# Designing a minibinder against an aphid MADF domain-containing protein

The target is a MADF domain-containing protein from Macrosiphum euphorbiae.

Target sequence: MDWSDKRCIQLIHLYQEHPILWDPTNFEYKLNKKKFDVWCAIAKDMNAEVVDIRKKMESLLTSFRRERQREGTTSGMGKDEVYHSQWFGFQSMQFLNDKFKPRKTKNTETTSTKDVSITIV

Starting binder: GDDDDDKSIEEIAERLIELAEDELEQAVYEIIEASEKERKEFMYFIISDIAEDYIDELYGVLSEKELEKFDKLFKEVIEERIEEGIKELEEEQ

Here is the predicted structure of the unmutated complex.
Amino acid sequence: MDWSDKRCIQLIHLYQEHPILWDPTNFEYKLNKKKFDVWCAIAKDMNAEVVDIRKKMESLLTSFRRERQREGTTSGMGKDEVYHSQWFGFQSMQFLNDKFKPRKTKNTETTSTKDVSITIV
Amino acid sequence: GDDDDDKSIEEIAERLIELAEDELEQAVYEIIEASEKERKEFMYFIISDIAEDYIDELYGVLSEKELEKFDKLFKEVIEERIEEGIKELEEEQ
């Protein structure tokens, strides 16, 4: 399946419309059947297979994390050295910023994968 | 070497699977309730979805190369644990 920038933006917008897919505070976030049904509906809207749109969304999330990391790495530098992403999906994926930020103010949460990463490292 | 990197990734995957145990148990119950025709596709969705959550938290800890190896391995470990859980519950009934 060929993924144009326009088609990728369409997927990003459909993903954004369904917080059950990306917002851990959503009441139904842990309900796999409901999440699966939402993915099936998105796939139908896009005339695609569930596996294909999920694989593409995973790729877009990876690219977004990379671009966020590059901007974050340079945010403390002088303004001549600050990186500003030119990746086509960066602005459309800004709704995910809270998902990828460290939880500095929560010290009682024990279910975070971040706690696991600290333990492993 | 490559062998040392693979062993480290395996250790990370096994430790993270222990932390996902409650999530895996819930997944097993949901998969058993699915129709026989839907079950396999639904299981592969769940495997990918769980793995994505843990991969999200490993950015900045693992390199992109290490994350690719982890993704493949972790999904295999998740699948194995889910299949074991399904087998155990089906034998109880």

All structures and binding effects described here are computed, and none has been measured.

## 1. L16W + E30W + S48Q

In the starting binder, Leu16 rests on target Val116, Glu30 hydrogen-bonds to target Asn32, and Ser48 grazes target Arg54. With these mutations, predicted binding is weaker, and the parent stays. Trp30 lies against target Asn32, Lys33 and Phe36, Trp16 finds no steady partner, and Gln48 remains marginal. The binder shifts, perhaps because bulk has replaced the hydrogen bonds of Glu30.

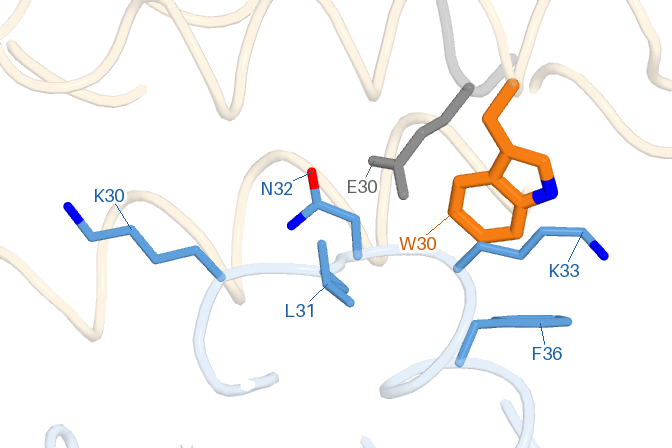
E30W near target Asn32, Lys33 and Phe36, with the old side chain gray, the new one orange and target residues blue. Only one of the repeated predictions is pictured each time, with dashes for its possible hydrogen bonds; some don't hold up in repeat predictions, and the text doesn't count them.

## 2. I12N + D49Q + E64R

Binder Ile12 touches target Ile120, while Asp49 and Glu64 form salt bridges with target Lys35 and Arg66. The design comes out far behind in the prediction and is discarded. The binder moves, Asn12 disengages, Gln49 makes only faint contact, and Arg64 faces the like charge of Arg66. Losing acids beside a basic surface is a plausible cause.

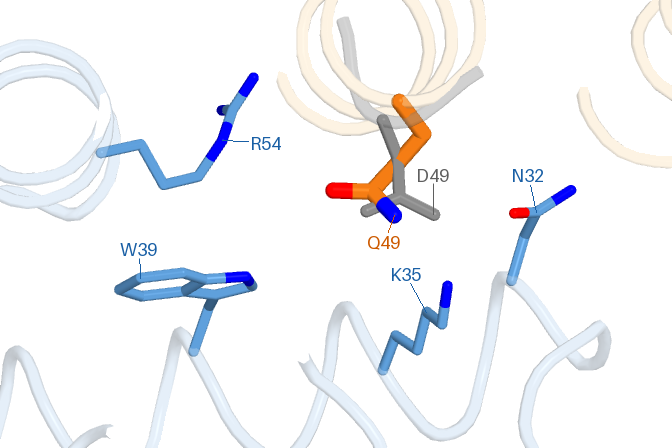
D49Q near target Lys35, Trp39 and Arg54.

## 3. L16W + E30K + E57W

Binder Leu16, Glu30 and Glu57 contact target Val116, Asn32 and Thr113, respectively. Predicted binding is much weaker, so the parent is retained. No reliable binding arrangement emerges, leaving no contacts to explain the loss.

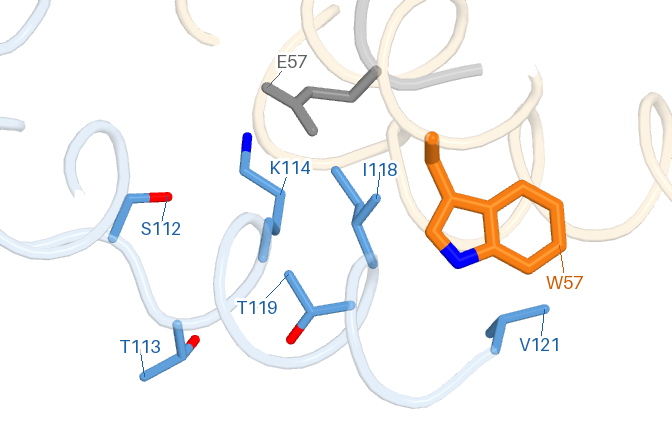
E57W near target Thr113 and Lys114.

## 4. D53Y + Y59E

Asp53, in binder helix 2, hydrogen-bonds to target Tyr29, and Tyr59, in the following loop, leans on target Arg65. The pair comes out ahead in the prediction and becomes the parent. Tyr53 packs against Tyr29, while Glu59 keeps the Arg65 contact and adds a salt bridge to target Arg68. Both aromatic packing and charge pairing may contribute.

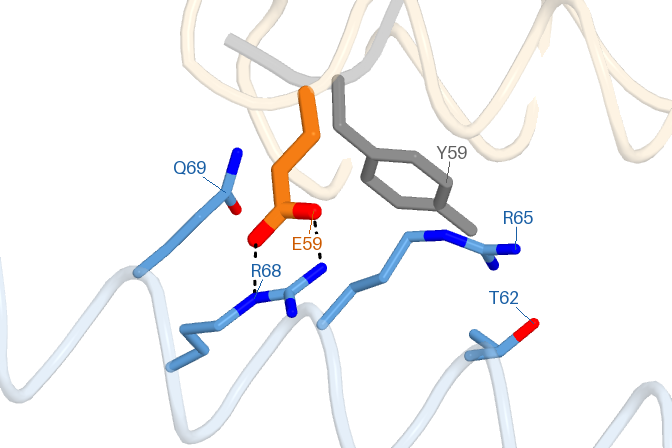
Y59E near target Arg65 and Arg68.

## 5. F42Q + D56E

Binder Phe42 covers target Asn32, Lys33 and Phe36, and Asp56 pairs with target Arg68, Lys99 and Lys101. Predicted binding is essentially unchanged, and the parent stays. Gln42 loses steady contact, while Glu56 still pairs with Arg68 and Lys99. Either the ring is dispensable or new contacts offset its loss.

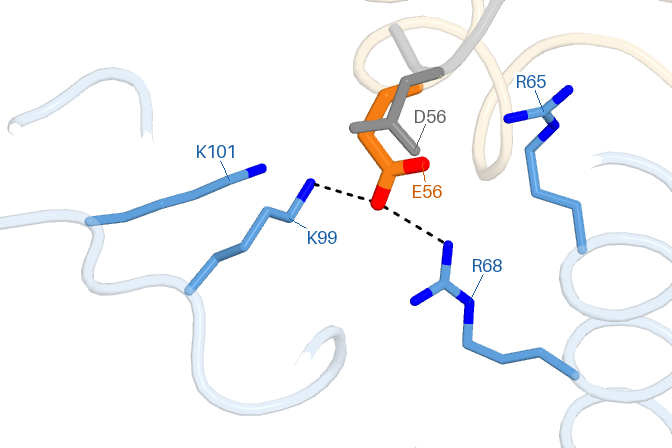
D56E near target Arg68, Lys99 and Lys101.

## 6. S48T

Ser48, in binder helix 2, only brushes target Arg54 and Glu58. Threonine gives stronger predicted binding and is carried forward. It packs against both residues, and binder Asp49 and Glu52 gain salt bridges to Arg54. The added methyl group probably fills a small gap and may help position the arginine.

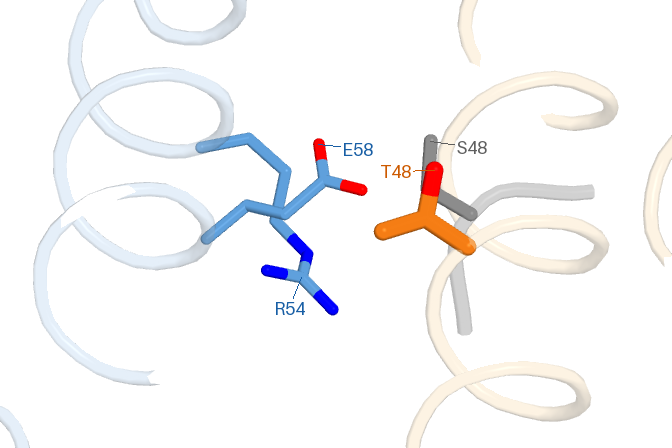
S48T near target Arg54 and Glu58.

## 7. V61L

Val61, in a binder loop, skims target Lys114 and Ser117. Leucine draws level in the prediction and is not kept. It reaches far enough to pack against Lys114, but this contact apparently adds little.

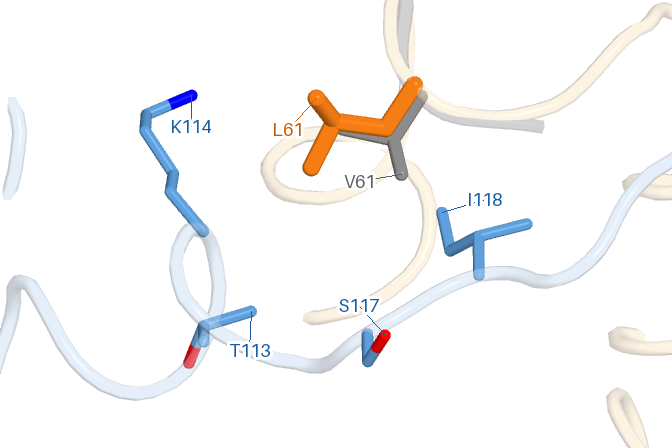
V61L near target Lys114 and Ser117.

## 8. F45V

Binder Phe45 sits against target Phe36, Trp39, Val50, Val51 and Arg54. With valine, predicted binding is about the same, and the parent stands. Val45 still touches Phe36, Trp39 and Arg54, while binder Glu41 and Tyr44 pick up the target valines. This compensation may explain why the ring is unnecessary.

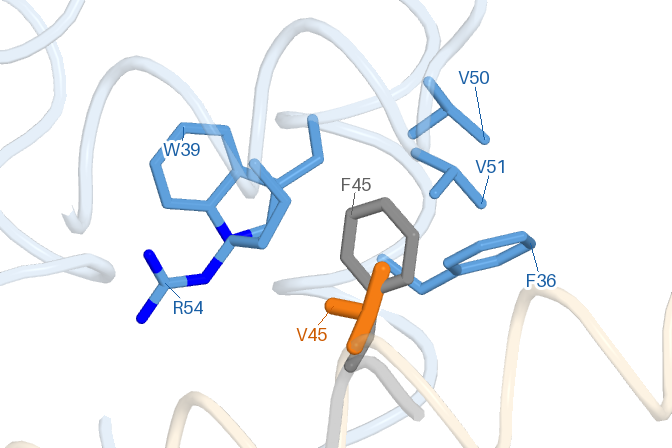
F45V near target Phe36, Trp39 and Arg54.

## 9. Y54K + E57A

Binder Tyr54 and Glu57 both rest on target Thr113. Replacing them makes predicted binding much weaker, and the design is dropped. Lys54 has no steady partner, Ala57 only grazes target Thr119 and Ile120, and binder helix 1 loses contacts with target Val116 and Ile120. Exchanging a ring for a positive charge may be costly, though the mutations are not separated here.

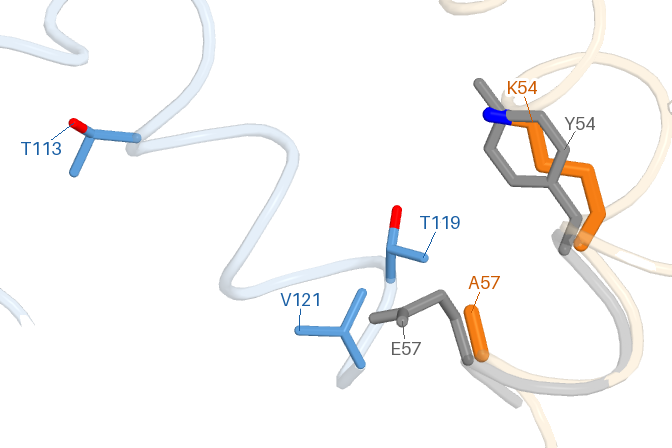
Y54K + E57A near target Thr113 and Thr119.

## 10. E23W + F45T + E64M

Binder Glu23 hardly reaches target Lys30, Phe45 occupies the patch around target Phe36 and Trp39, and Glu64 pairs with target Arg66. Predicted binding is stronger, making this the new parent. Trp23 packs on target Tyr29 and Lys30 and hydrogen-bonds to Asn32 and the Lys30 backbone. Thr45 keeps the same contacts that valine did, and Met64 trades the salt bridge for packing along target Arg65, Arg66 and Gln69. Broader packing probably helps, but no single mutation can be credited.

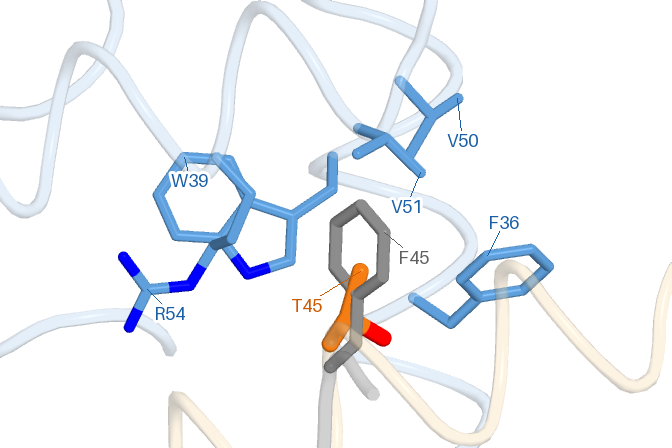
F45T near target Phe36, Trp39 and Arg54.

## 11. I12L + L16Y + E57I

Binder Ile12 touches target Ser117 and Ile120, Leu16 touches target Thr113 and Val116, and Glu57 also meets Thr113. The prediction shows no clear change, so the parent remains. None of the replacements holds a steady contact, suggesting that the target's C-terminal stretch contributes little here.

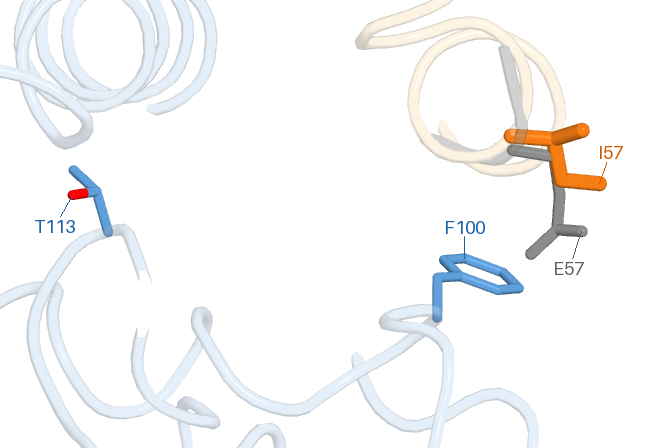
E57I near target Phe100 and Thr113.

## 12. E30H + F42M + T45W

Binder Glu30 hydrogen-bonds to target Asn32 and the Lys33 backbone, Phe42 covers both residues and target Phe36, and Thr45 meets target Phe36, Trp39 and Arg54. This design falls far behind in the prediction and is set aside. His30 lacks the hydrogen bonds, Met42 retains only Phe36, and Trp45 gains no partners despite its size. A looser hold on Asn32 is a likely cause, since every design replacing Glu30 has fared worse.

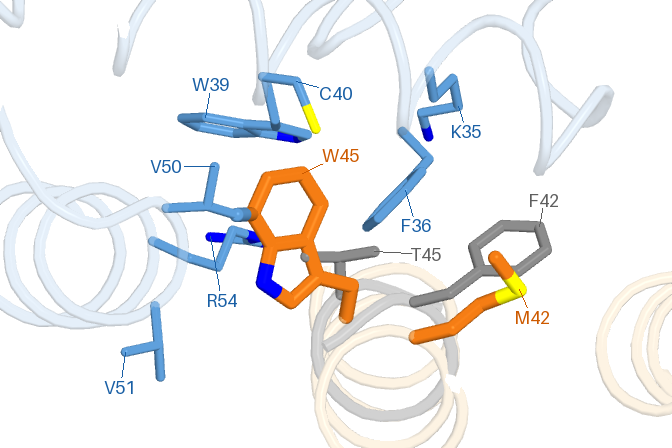
F42M + T45W near target Phe36, Trp39 and Arg54.

## 13. L16R + E38D + E59D

Binder Leu16 contacts target Thr113 and Val116, Glu38 touches target Phe36, and Glu59 engages target Arg65 and Arg68. Predicted binding holds steady, and the parent is kept. Arg16 disengages, but both aspartates preserve the earlier contacts, and Asp59 adds a hydrogen bond to target Gln69. Either acid seems to serve at these positions.

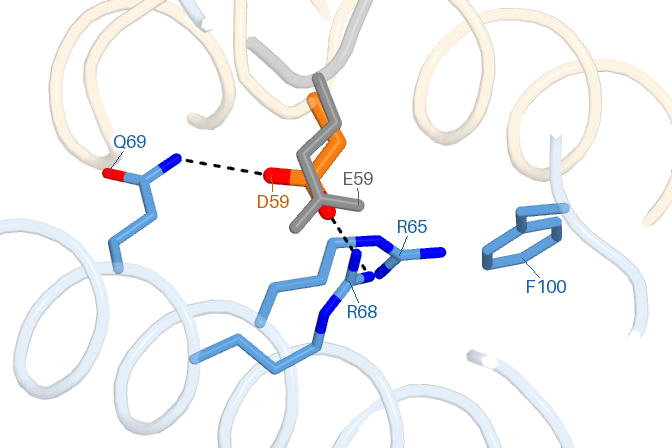
E59D near target Arg65, Arg68 and Gln69.

## 14. E38Y + E57A + E68L

Binder Glu38 and Glu57 lie against target Phe36 and Thr113, respectively, while Glu68 just reaches target Arg66. The design ties with the parent in the prediction and is not adopted. Tyr38 adds contact with target Lys33, Ala57 touches target Thr119, and Leu68 stays peripheral. The tolerance of E57A here points to Y54K as the likelier problem in design 9.

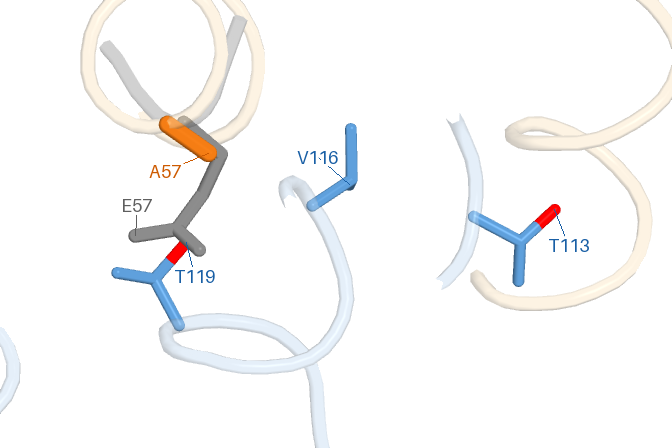
E57A near target Thr113 and Thr119.

## 15. R15A

Arg15, in binder helix 1, lies across target Val116 and Ile120. Alanine leaves predicted binding much as it was, and the parent continues. Ala15 makes no steady contact, and neighbouring residues release target Thr111 and Ile120, again suggesting that this stretch matters little.

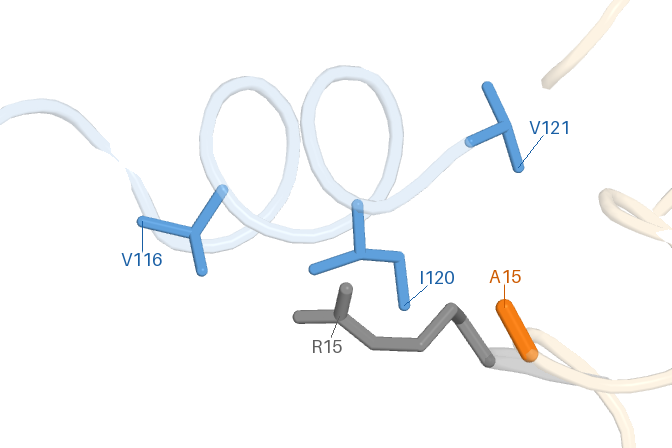
R15A near target Val116 and Ile120.

## 16. L16M + E41I + E68L

Binder Leu16 touches target Thr113 and Val116, and Glu68 grazes target Arg66. Binder Glu41 rests on target Phe36 and Val51, near the like charge of Glu49. Predicted binding is comparable to that of the parent, which is retained. Ile41 removes the charge and packs on target Phe36 and Val50, Met16 disengages, and Leu68 remains marginal. The repulsion may have been minor, or its relief offset elsewhere.

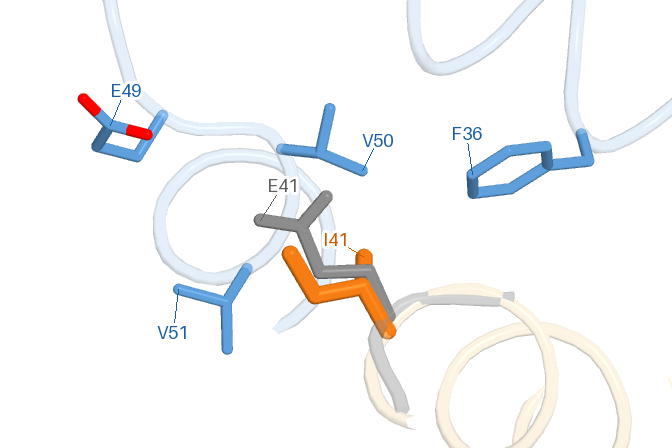
E41I near target Phe36, Glu49 and Val50.

## What the predictions favor

Design 10 is the best overall, carrying E23W + F45T + S48T + D53Y + Y59E + E64M. Its predicted binding is much stronger than that of the starting binder, and its interface is modelled with confidence.

Final binder: GDDDDDKSIEEIAERLIELAEDWLEQAVYEIIEASEKERKEFMYTIITDIAEYYIDELEGVLSMKELEKFDKLFKEVIEERIEEGIKELEEEQ

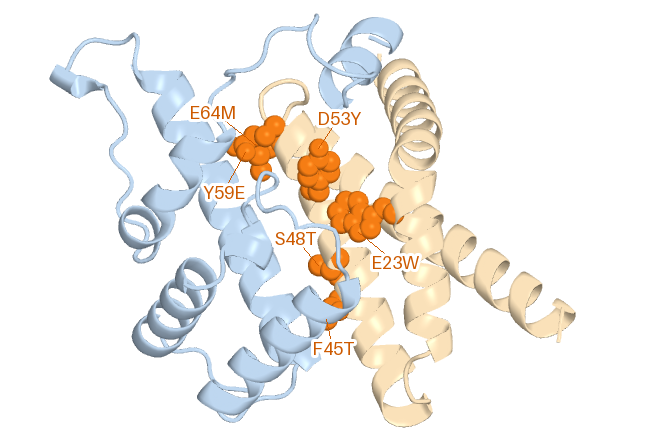
The final complex, with the target pale blue, the binder pale orange and side chains that differ from the start as orange spheres.

Around target Tyr29 to Lys33, the predictions favor aromatic residues at binder positions 23 and 53, with Glu30 supplying hydrogen bonds. Beside target Arg54, they favor threonine at 48, the only gain traced to a single mutation, together with Asp49 and Glu52. Position 45 needs no more than threonine or valine to meet target Phe36 and Trp39. The basic patch of target Arg65, Arg66, Arg68 and Lys99 suits acids at binder positions 56 and 59 and methionine at 64.

Binder Glu30 and Tyr54 are best preserved, and positive charge at 54 or 64 and tryptophan at 16, 45 or 57 are best avoided, although these warnings all come from combined mutations. Contacts between binder helix 1 and the target's C-terminal stretch can be lost with little predicted cost.